# Tuning a minibinder against the YtrA repressor

The target was YtrA, a helix-turn-helix transcriptional repressor from Eubacteriales.

Target sequence: MANDFSSNVPIYIQIMNDVKLKIVAGVWEPGQRLQSVRDLAVEFSVNPNTMQRALAELERDGLLYTERTSGRYVAQDHQKILKARSEMARQYTDNYYDAMEKLGYKRDEVIYIVTNKLDLIKGEGSNG

Starting 69-residue minibinder: DRERRFRRYTRRAERLADALLEEGDISFDYAFDQVYLLLDALGATDDDADDVSEWFFENYEDRFPSGRR

Computed backbone of the complex, before any changes:
């Protein structure tokens, strides 16, 4: 098995997120030509129609575009790429705060932990 | 009823594909994208679009250039 996909999220969304990360991180550069749908489907170990669905949604979001004769490319619109990066960062941050809240941390405690990169401070009498 | 929708959508996809083949020099990736957008415009459900897309890939991939030109 080449790739492990979560069973909780549709496979095409997981592909979208992986591709979006490559774009916003610059692994796939603006204007870069993508592999064919078939080659990408092989690389991701997914059905070609699932791959196409993910790519079509990314094109709808403006992160990819398709030329009639030569295929698909990473968008050159830096604003859309920066917007995608910011949205991903916001989502990661929200997920982190939600998880920490479930552990019982207040927002100010979470901010302190992130800023100082500290472990749990609760039970501060451990060195008493 | 799913089979009737499938036949209806594939007939429309065939007309689009034939027109693109007549145009010439169209990459498969572009043609596949155009079929997917057609299905979306027609209001196809996700399941219907998956069925037609799978059929299109299997029946049309070899009829278009690889998209490397």
């Amino acid at each position: 098995m080449a790739n492990d996909f979560s069973s909780n999220v549709p496979i095409y969304i997981q592909i979208m997120n992986d591709v979006k990360l490559k774009i916003v991180a610059g692994v796939w550069e603006p204007g870069q030509r993508l592999q064919s749908v078939r080659d990408l489907a092989v690389e991701f170990s997914v059905n070609p129609n699932t791959m196409q669905r993910a790519l079509a949604e990314l094109e709808r979001d403006g992160l990819l575009y398709t030329e009639r004769t030569s295929g698909r490319y990473v968008a050159q619109d830096h604003q859309k790429i920066l917007k995608a990066r910011s949205e991903m960062a916001r989502q990661y941050t929200d997920n982190y705060y939600d998880a920490m809240e479930k552990l019982g941390y207040k927002r100010d405690e979470v901010i302190y932990i992130v800023t100082n990169k500290l472990d749990l401070i609760k039970g501060e009498g451990s060195n008493g | 009823d799913r089979e009737r929708r499938f036949r209806r959508y594939t007939r429309r996809a065939e007309r689009l594909a034939d027109a693109l083949l007549e145009e010439g020099d169209i990459s498969f990736d572009y043609a596949f994208d155009q079929v997917y957008l057609l299905l979306d415009a027609l209001g196809a459900t996700d399941d219907d679009a998956d069925d037609v897309s799978e059929w299109f890939f299997e029946n049309y991939e070899d009829r278009f250039p690889s998209g490397r030109r």

The site was rich in arginine. Target helices presented Val37, Arg38, Asn49, Arg53, Ala56, Glu59 and Arg60, while nearby strands and a loop supplied Thr66 through Arg72. The binder met this surface mainly with its second and third helices and the loop before the second. All structures and binding effects described here were computed, not measured.

## 1. Positions 32 and 33

The first mutant had leucine in place of both Phe32 and Asp33 in the binder's second helix. Phe32 had packed against target Val37 and Gln52; Asp33 had formed a salt bridge with target Arg72 but sat near the like-charged Glu59. In summary, the prediction was an improvement, and this became the current lead.

Leu32 kept the same partners, while Leu33 settled against target Ala56, Glu59 and Thr66. Trading charge repulsion for nonpolar contact may have helped, though neither replacement was tested alone.

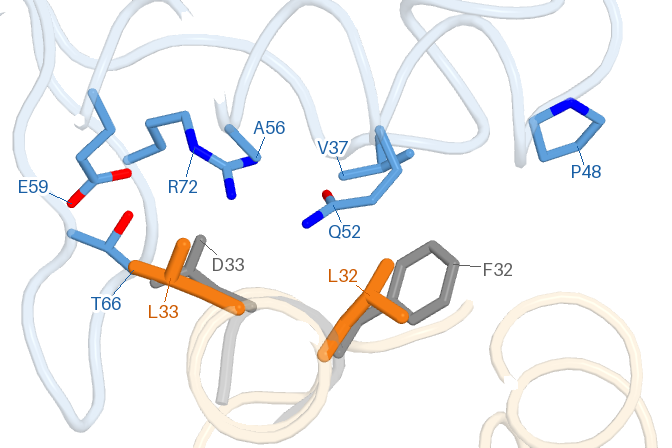
Leucine in place of binder Phe32 and Asp33, near target Val37, Gln52, Ala56 and Glu59, with old side chains gray, new ones orange and target residues blue. Each close-up shows one of several predicted models, with close polar atoms joined by dashes; the description keeps to bonds found in a majority of the models.

## 2. Position 61

This mutant had arginine in place of Glu61, a third-helix residue that had rested on target Arg38 and formed a salt bridge with it. Predicted binding worsened sharply, and the lead stood.

Arg61 brought a positive charge close to Arg38, probably turning attraction into repulsion.

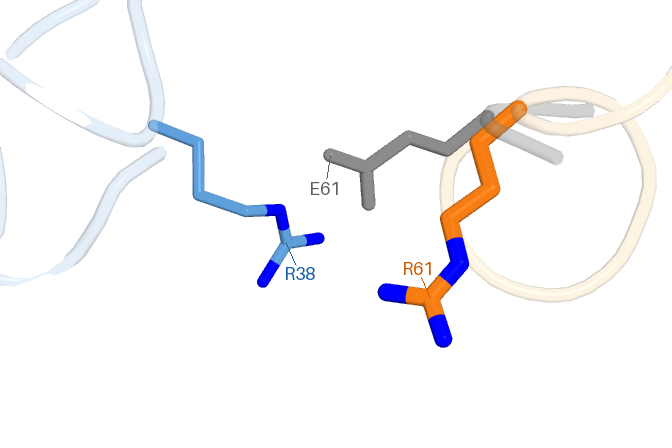
Arginine in place of binder Glu61, beside target Arg38.

## 3. Positions 29 and 37

The binder's second helix received asparagine in place of Asp29 and phenylalanine in place of Leu37. Asp29 had nestled against target Ser36 and Val37, hydrogen-bonded to the Val37 backbone and, in the current lead, paired with Arg72. Leu37 had only grazed target Arg60. The mutant's affinity was estimated to be far lower than the lead's, and both replacements were dropped.

No reliable bound arrangement emerged. Uncharged asparagine cannot form a salt bridge, a plausible cause, but this mutant could not separate the two changes.

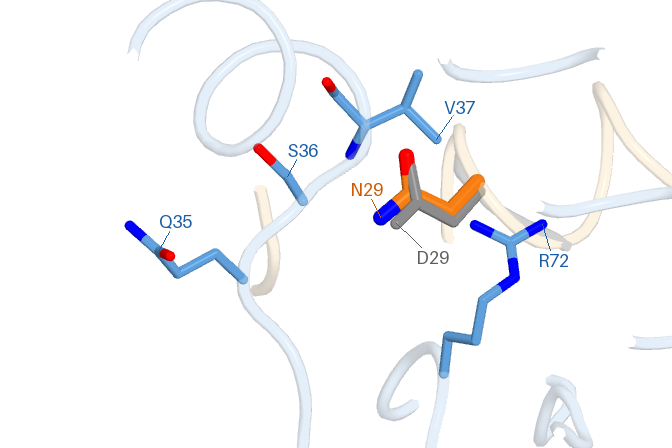
Asparagine in place of binder Asp29, overlaid on the earlier pose near target Ser36, Val37 and Arg72.

## 4. Position 29

Lysine in place of Asp29 altered only the binder residue that had linked target Ser36, Val37 and Arg72. The change greatly decreased predicted affinity and was discarded.

The binder again could not be placed with confidence. Lysine can neither accept a backbone hydrogen bond nor pair with arginine, which suggested a need for aspartate's short, acidic side chain.

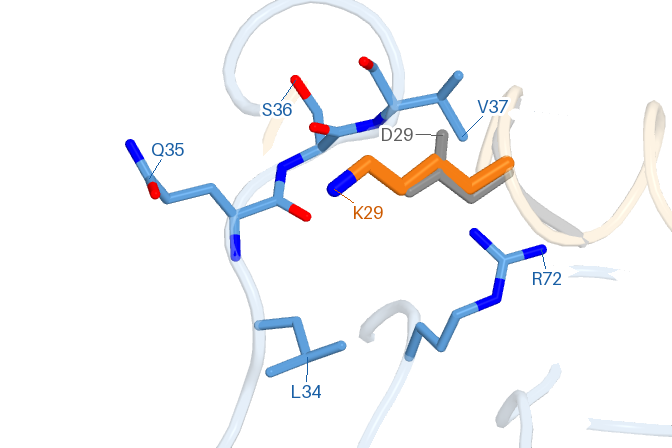
Lysine in place of binder Asp29, overlaid on the earlier pose near target Ser36, Val37 and Arg72.

## 5. Position 25

The binder's loop received glutamine in place of Asp25, which had brushed target Arg68 and Thr69. In this binder, the replacement left predicted binding about the same, and the lead was retained.

Gln25 was just as peripheral, so the charge here probably contributed little.

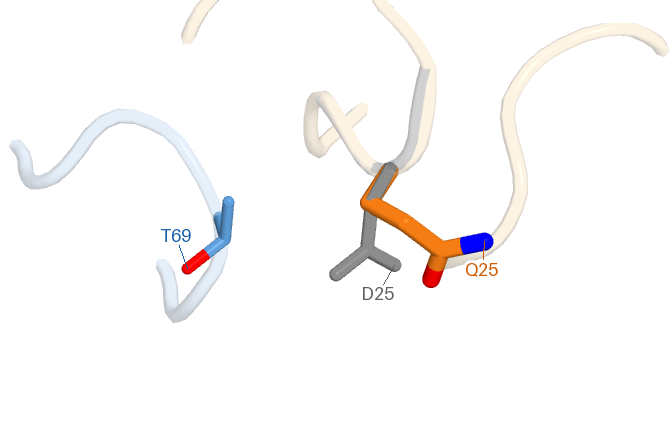
Glutamine in place of binder Asp25, near target Thr69.

## 6. Position 40

This mutant had glutamine in place of Asp40, a second-helix residue that had formed a salt bridge with target Arg60. The computed result amounted to a neutral change, leaving the lead as it was.

Gln40 made no lasting contact with the target. The lost bridge was apparently worth little, as is common when water competes for both charges.

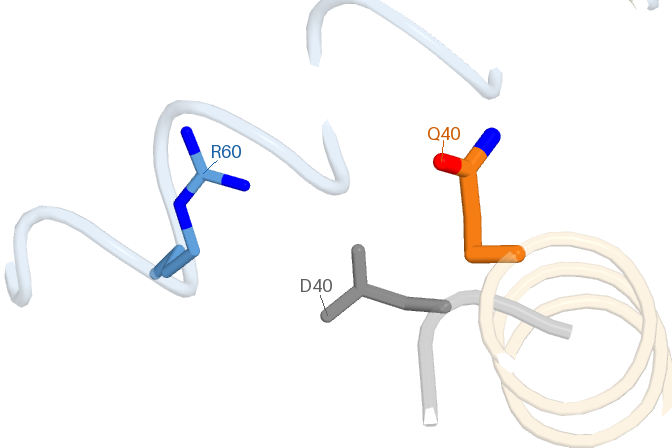
Glutamine in place of binder Asp40, near target Arg60.

## 7. Position 27

The binder's loop received methionine in place of Ser27. The serine had touched target Thr69 and hydrogen-bonded to the Arg68 backbone through both its own backbone and its side chain. Modelled binding improved, making this the current lead.

Met27 kept the backbone-to-backbone bond and lay against target Thr69 and Ser70. Broader packing by the long, flexible side chain seemed to outweigh the lost hydroxyl.

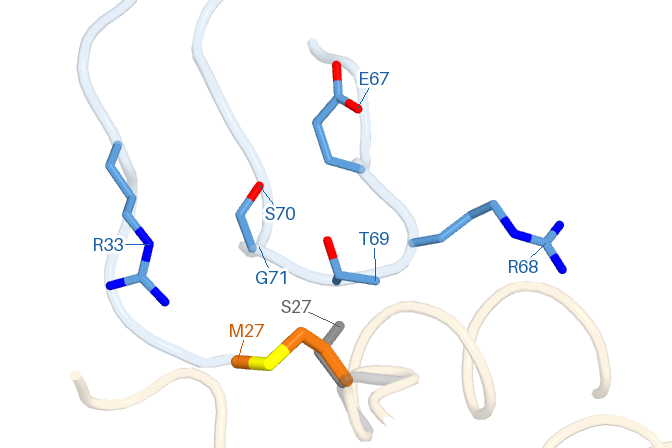
Methionine in place of binder Ser27, beside target Arg68, Thr69 and Ser70.

## 8. Positions 25 and 53

This mutant had glycine in place of Asp25 in the loop and isoleucine in place of Ser53 in the third helix. Asp25 had skimmed target Arg68 and Thr69, and Ser53 had scarcely reached target Asn49. Affinity was estimated to be higher than the lead's, so both replacements were carried forward.

Gly25 remained marginal, while Ile53 packed against Asn49. The added nonpolar surface may have helped, or glycine may have eased the loop's turn; their shares were unresolved.

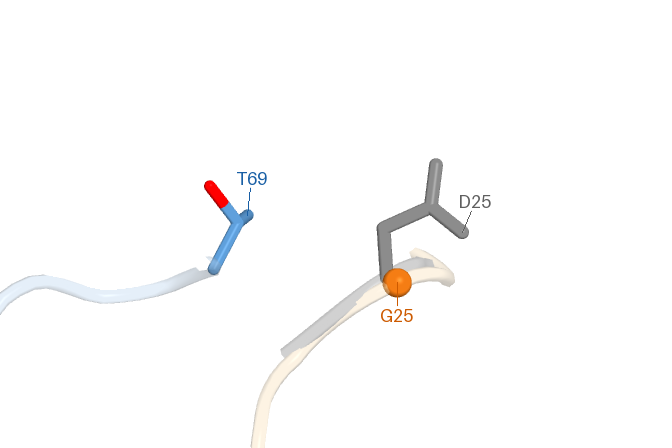
Glycine in place of binder Asp25, near target Thr69.

## 9. Positions 33 and 53

The binder received isoleucine in place of Leu33, which had rested on target Ala56, and tryptophan in place of Ile53, which had rested on target Asn49. Together they decreased predicted affinity, and neither was kept.

Ile33 touched target Ala56, Glu59 and Thr66, and Trp53 reached Asn49 and Gln52. Elsewhere, binder Tyr36 gained a hydrogen bond to target Arg60, and the binder's own Arg68 met target Asp39. However, binder Asp29 lost its packing on Ser36 and Val37, as did Tyr36 on target Arg53. The branched isoleucine or bulky tryptophan may have shifted the binder off its seat.

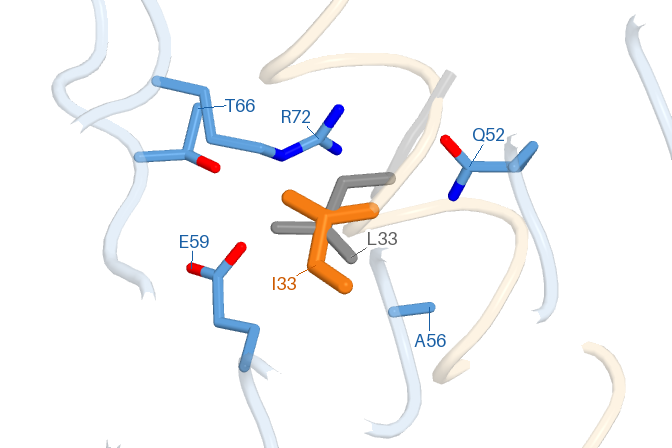
Isoleucine in place of binder Leu33, near target Ala56, Glu59 and Thr66.

## 10. Positions 27 and 54

This mutant had lysine in place of both Met27 and Glu54. Met27 had bonded to the target's Arg68 backbone and covered Thr69 and Ser70; Glu54, in the third helix, had only grazed target Asn49. The pair severely reduced predicted binding and was set aside.

There was no dependable pose to inspect. Extra positive charge facing an arginine-rich site was a likely liability, though neither lysine could be singled out.

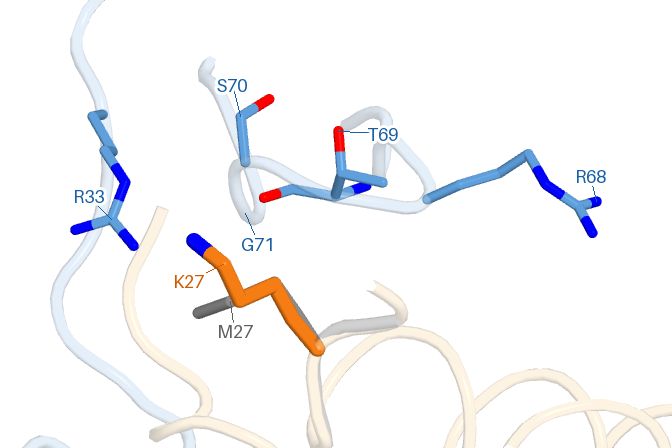
Lysine in place of binder Met27, overlaid on the earlier pose near target Arg68, Thr69 and Ser70.

## 11. Position 37

Phenylalanine in place of Leu37 was now tried alone, at the second-helix position that had just reached target Arg60. The prediction came out as an improvement, giving a new lead.

Phe37 packed against Arg60, although binder Tyr30 lost touch with target Glu67. Aromatic rings pair well with arginine's flat, charged tip, a possible source of the gain. This also pointed to Asn29 as the trouble in mutant 3, albeit in an earlier background.

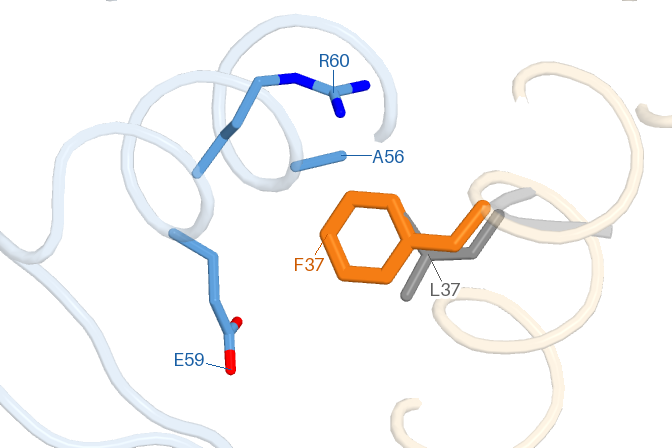
Phenylalanine in place of binder Leu37, near target Ala56, Glu59 and Arg60.

## 12. Positions 37 and 61

The binder received glutamate in place of Phe37, which had lain against target Arg60, and tryptophan in place of Glu61, the salt-bridge partner of target Arg38. Predicted binding worsened, and the lead stayed.

The replacements swapped interaction types: Glu37 formed a salt bridge with Arg60, while Trp61 only packed on Arg38. Binder Tyr30 regained target Glu67, but binder Arg68 lost a salt bridge to target Asp39. Each target arginine may have preferred its previous partner, though the costs could not be separated.

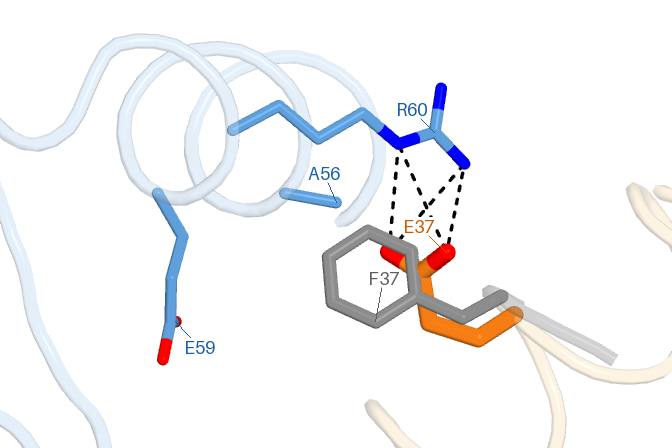
Glutamate in place of binder Phe37, near target Ala56, Glu59 and Arg60.

## 13. Positions 27 and 29

This mutant had tyrosine in place of Met27, which had lined target Arg68 through Ser70, and methionine in place of Asp29, which had engaged target Ser36, Val37 and Arg72. Its estimated affinity fell far below the lead's, and it was abandoned.

Its position on the target was uncertain. Losing the aspartate could have been enough, so little was learned about tyrosine.

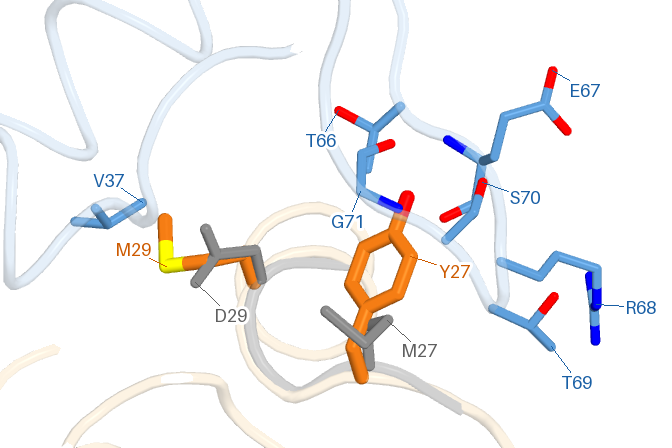
Tyrosine in place of binder Met27 and methionine in place of Asp29, overlaid on the earlier pose near target Val37, Thr69, Ser70 and Arg68.

## 14. Positions 33 and 57

The binder received glutamine in place of Leu33 and leucine in place of Phe57. Leu33 had contacted target Ala56 and Glu59, while Phe57, in the third helix, had packed against target Arg38 and Pro48. These changes sharply decreased modelled affinity and were not adopted.

Gln33 kept those neighbors and added hydrogen bonds to target Gln52 and Arg72. Leu57 touched Pro48 and Asn49 but no longer Arg38. Binder Phe37 moved from target Arg60 to Glu59, Tyr30 touched target Glu67, and Asp50 paired with target Arg53. The new polar contacts apparently could not repay the lost aromatic packing on arginines.

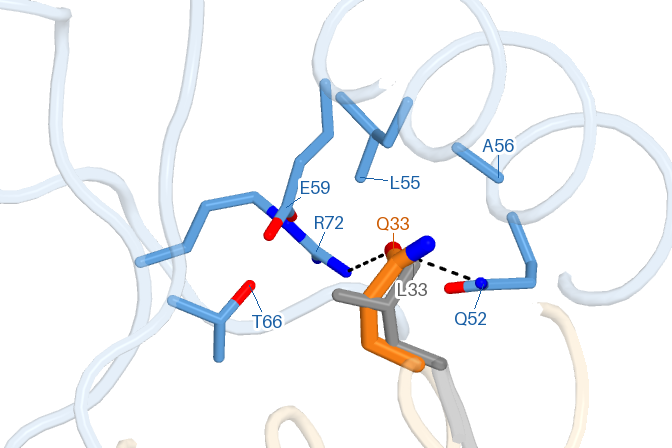
Glutamine in place of binder Leu33, near target Gln52, Ala56, Glu59 and Arg72.

## 15. Positions 23 and 29

This mutant had glutamine in place of Glu23, in the first helix, and threonine in place of Asp29. Glu23 had formed a salt bridge with target Arg68; Asp29 had done so with Arg72 while holding Ser36 and Val37. The combination greatly reduced predicted binding, so the lead remained.

No convincing complex was obtained. As with every mutant lacking Asp29, that loss was a likely cause, leaving the importance of Glu23 open.

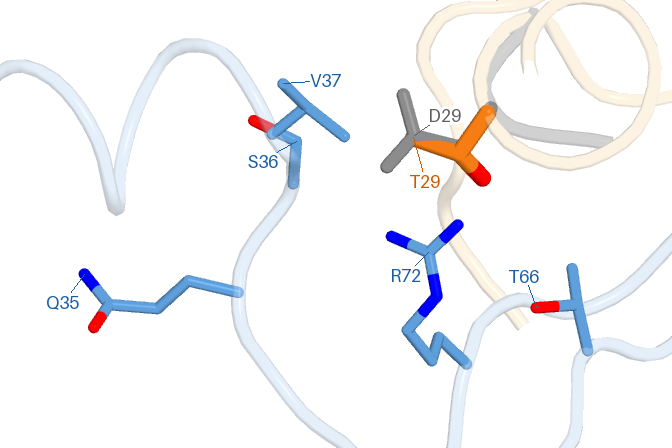
Threonine in place of binder Asp29, overlaid on the earlier pose near target Ser36, Val37 and Arg72.

## 16. Position 53

The binder received leucine in place of Ile53, which had packed against target Asn49. The predicted change was neutral, and isoleucine was kept.

Leu53 made only glancing contact with Asn49, suggesting that close packing there was not essential.

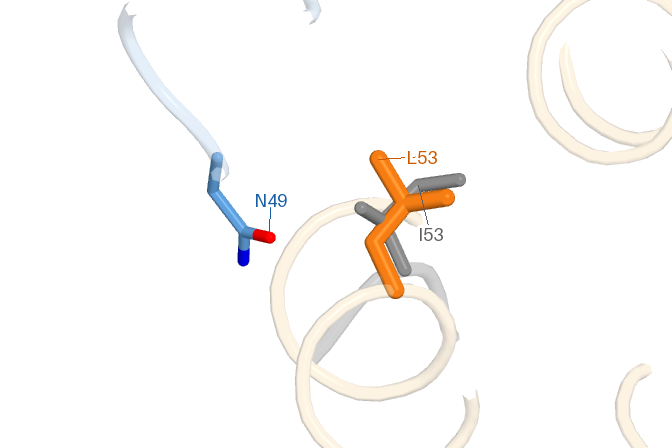
Leucine in place of binder Ile53, near target Asn49.

## The resulting design

The best design was mutant 11, carrying Gly25, Met27, Leu32, Leu33, Phe37 and Ile53. It was predicted to bind far better than the starting design, with a confidently modelled interface.

Final sequence: DRERRFRRYTRRAERLADALLEEGGIMFDYALLQVYFLLDALGATDDDADDVIEWFFENYEDRFPSGRR

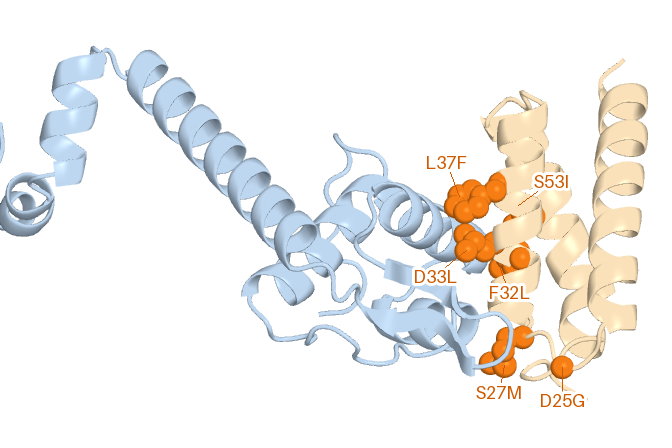
The final complex, with the target pale blue, the binder pale orange and side chains that differ from the start as orange spheres.

## What the target wanted

The predictions favored aspartate at binder position 29, engaging the target's Val37 backbone and Arg72, and glutamate at 61, opposite Arg38. They also favored methionine at 27 along the target's loop and phenylalanine at 37 against Arg60. Leucines at 32 and 33, facing target Val37 and Ala56, and Phe57, over Arg38 and Pro48, were supported only by paired replacements. Binder Tyr30 and Tyr36 stayed in the interface but were never varied.

Binder positions 25 and 40 tolerated glutamine, and 53 took either isoleucine or leucine. The predictions argued against replacing Asp29, bringing positive charge toward the target's arginines, or giving up aromatic packing for additional polar contacts.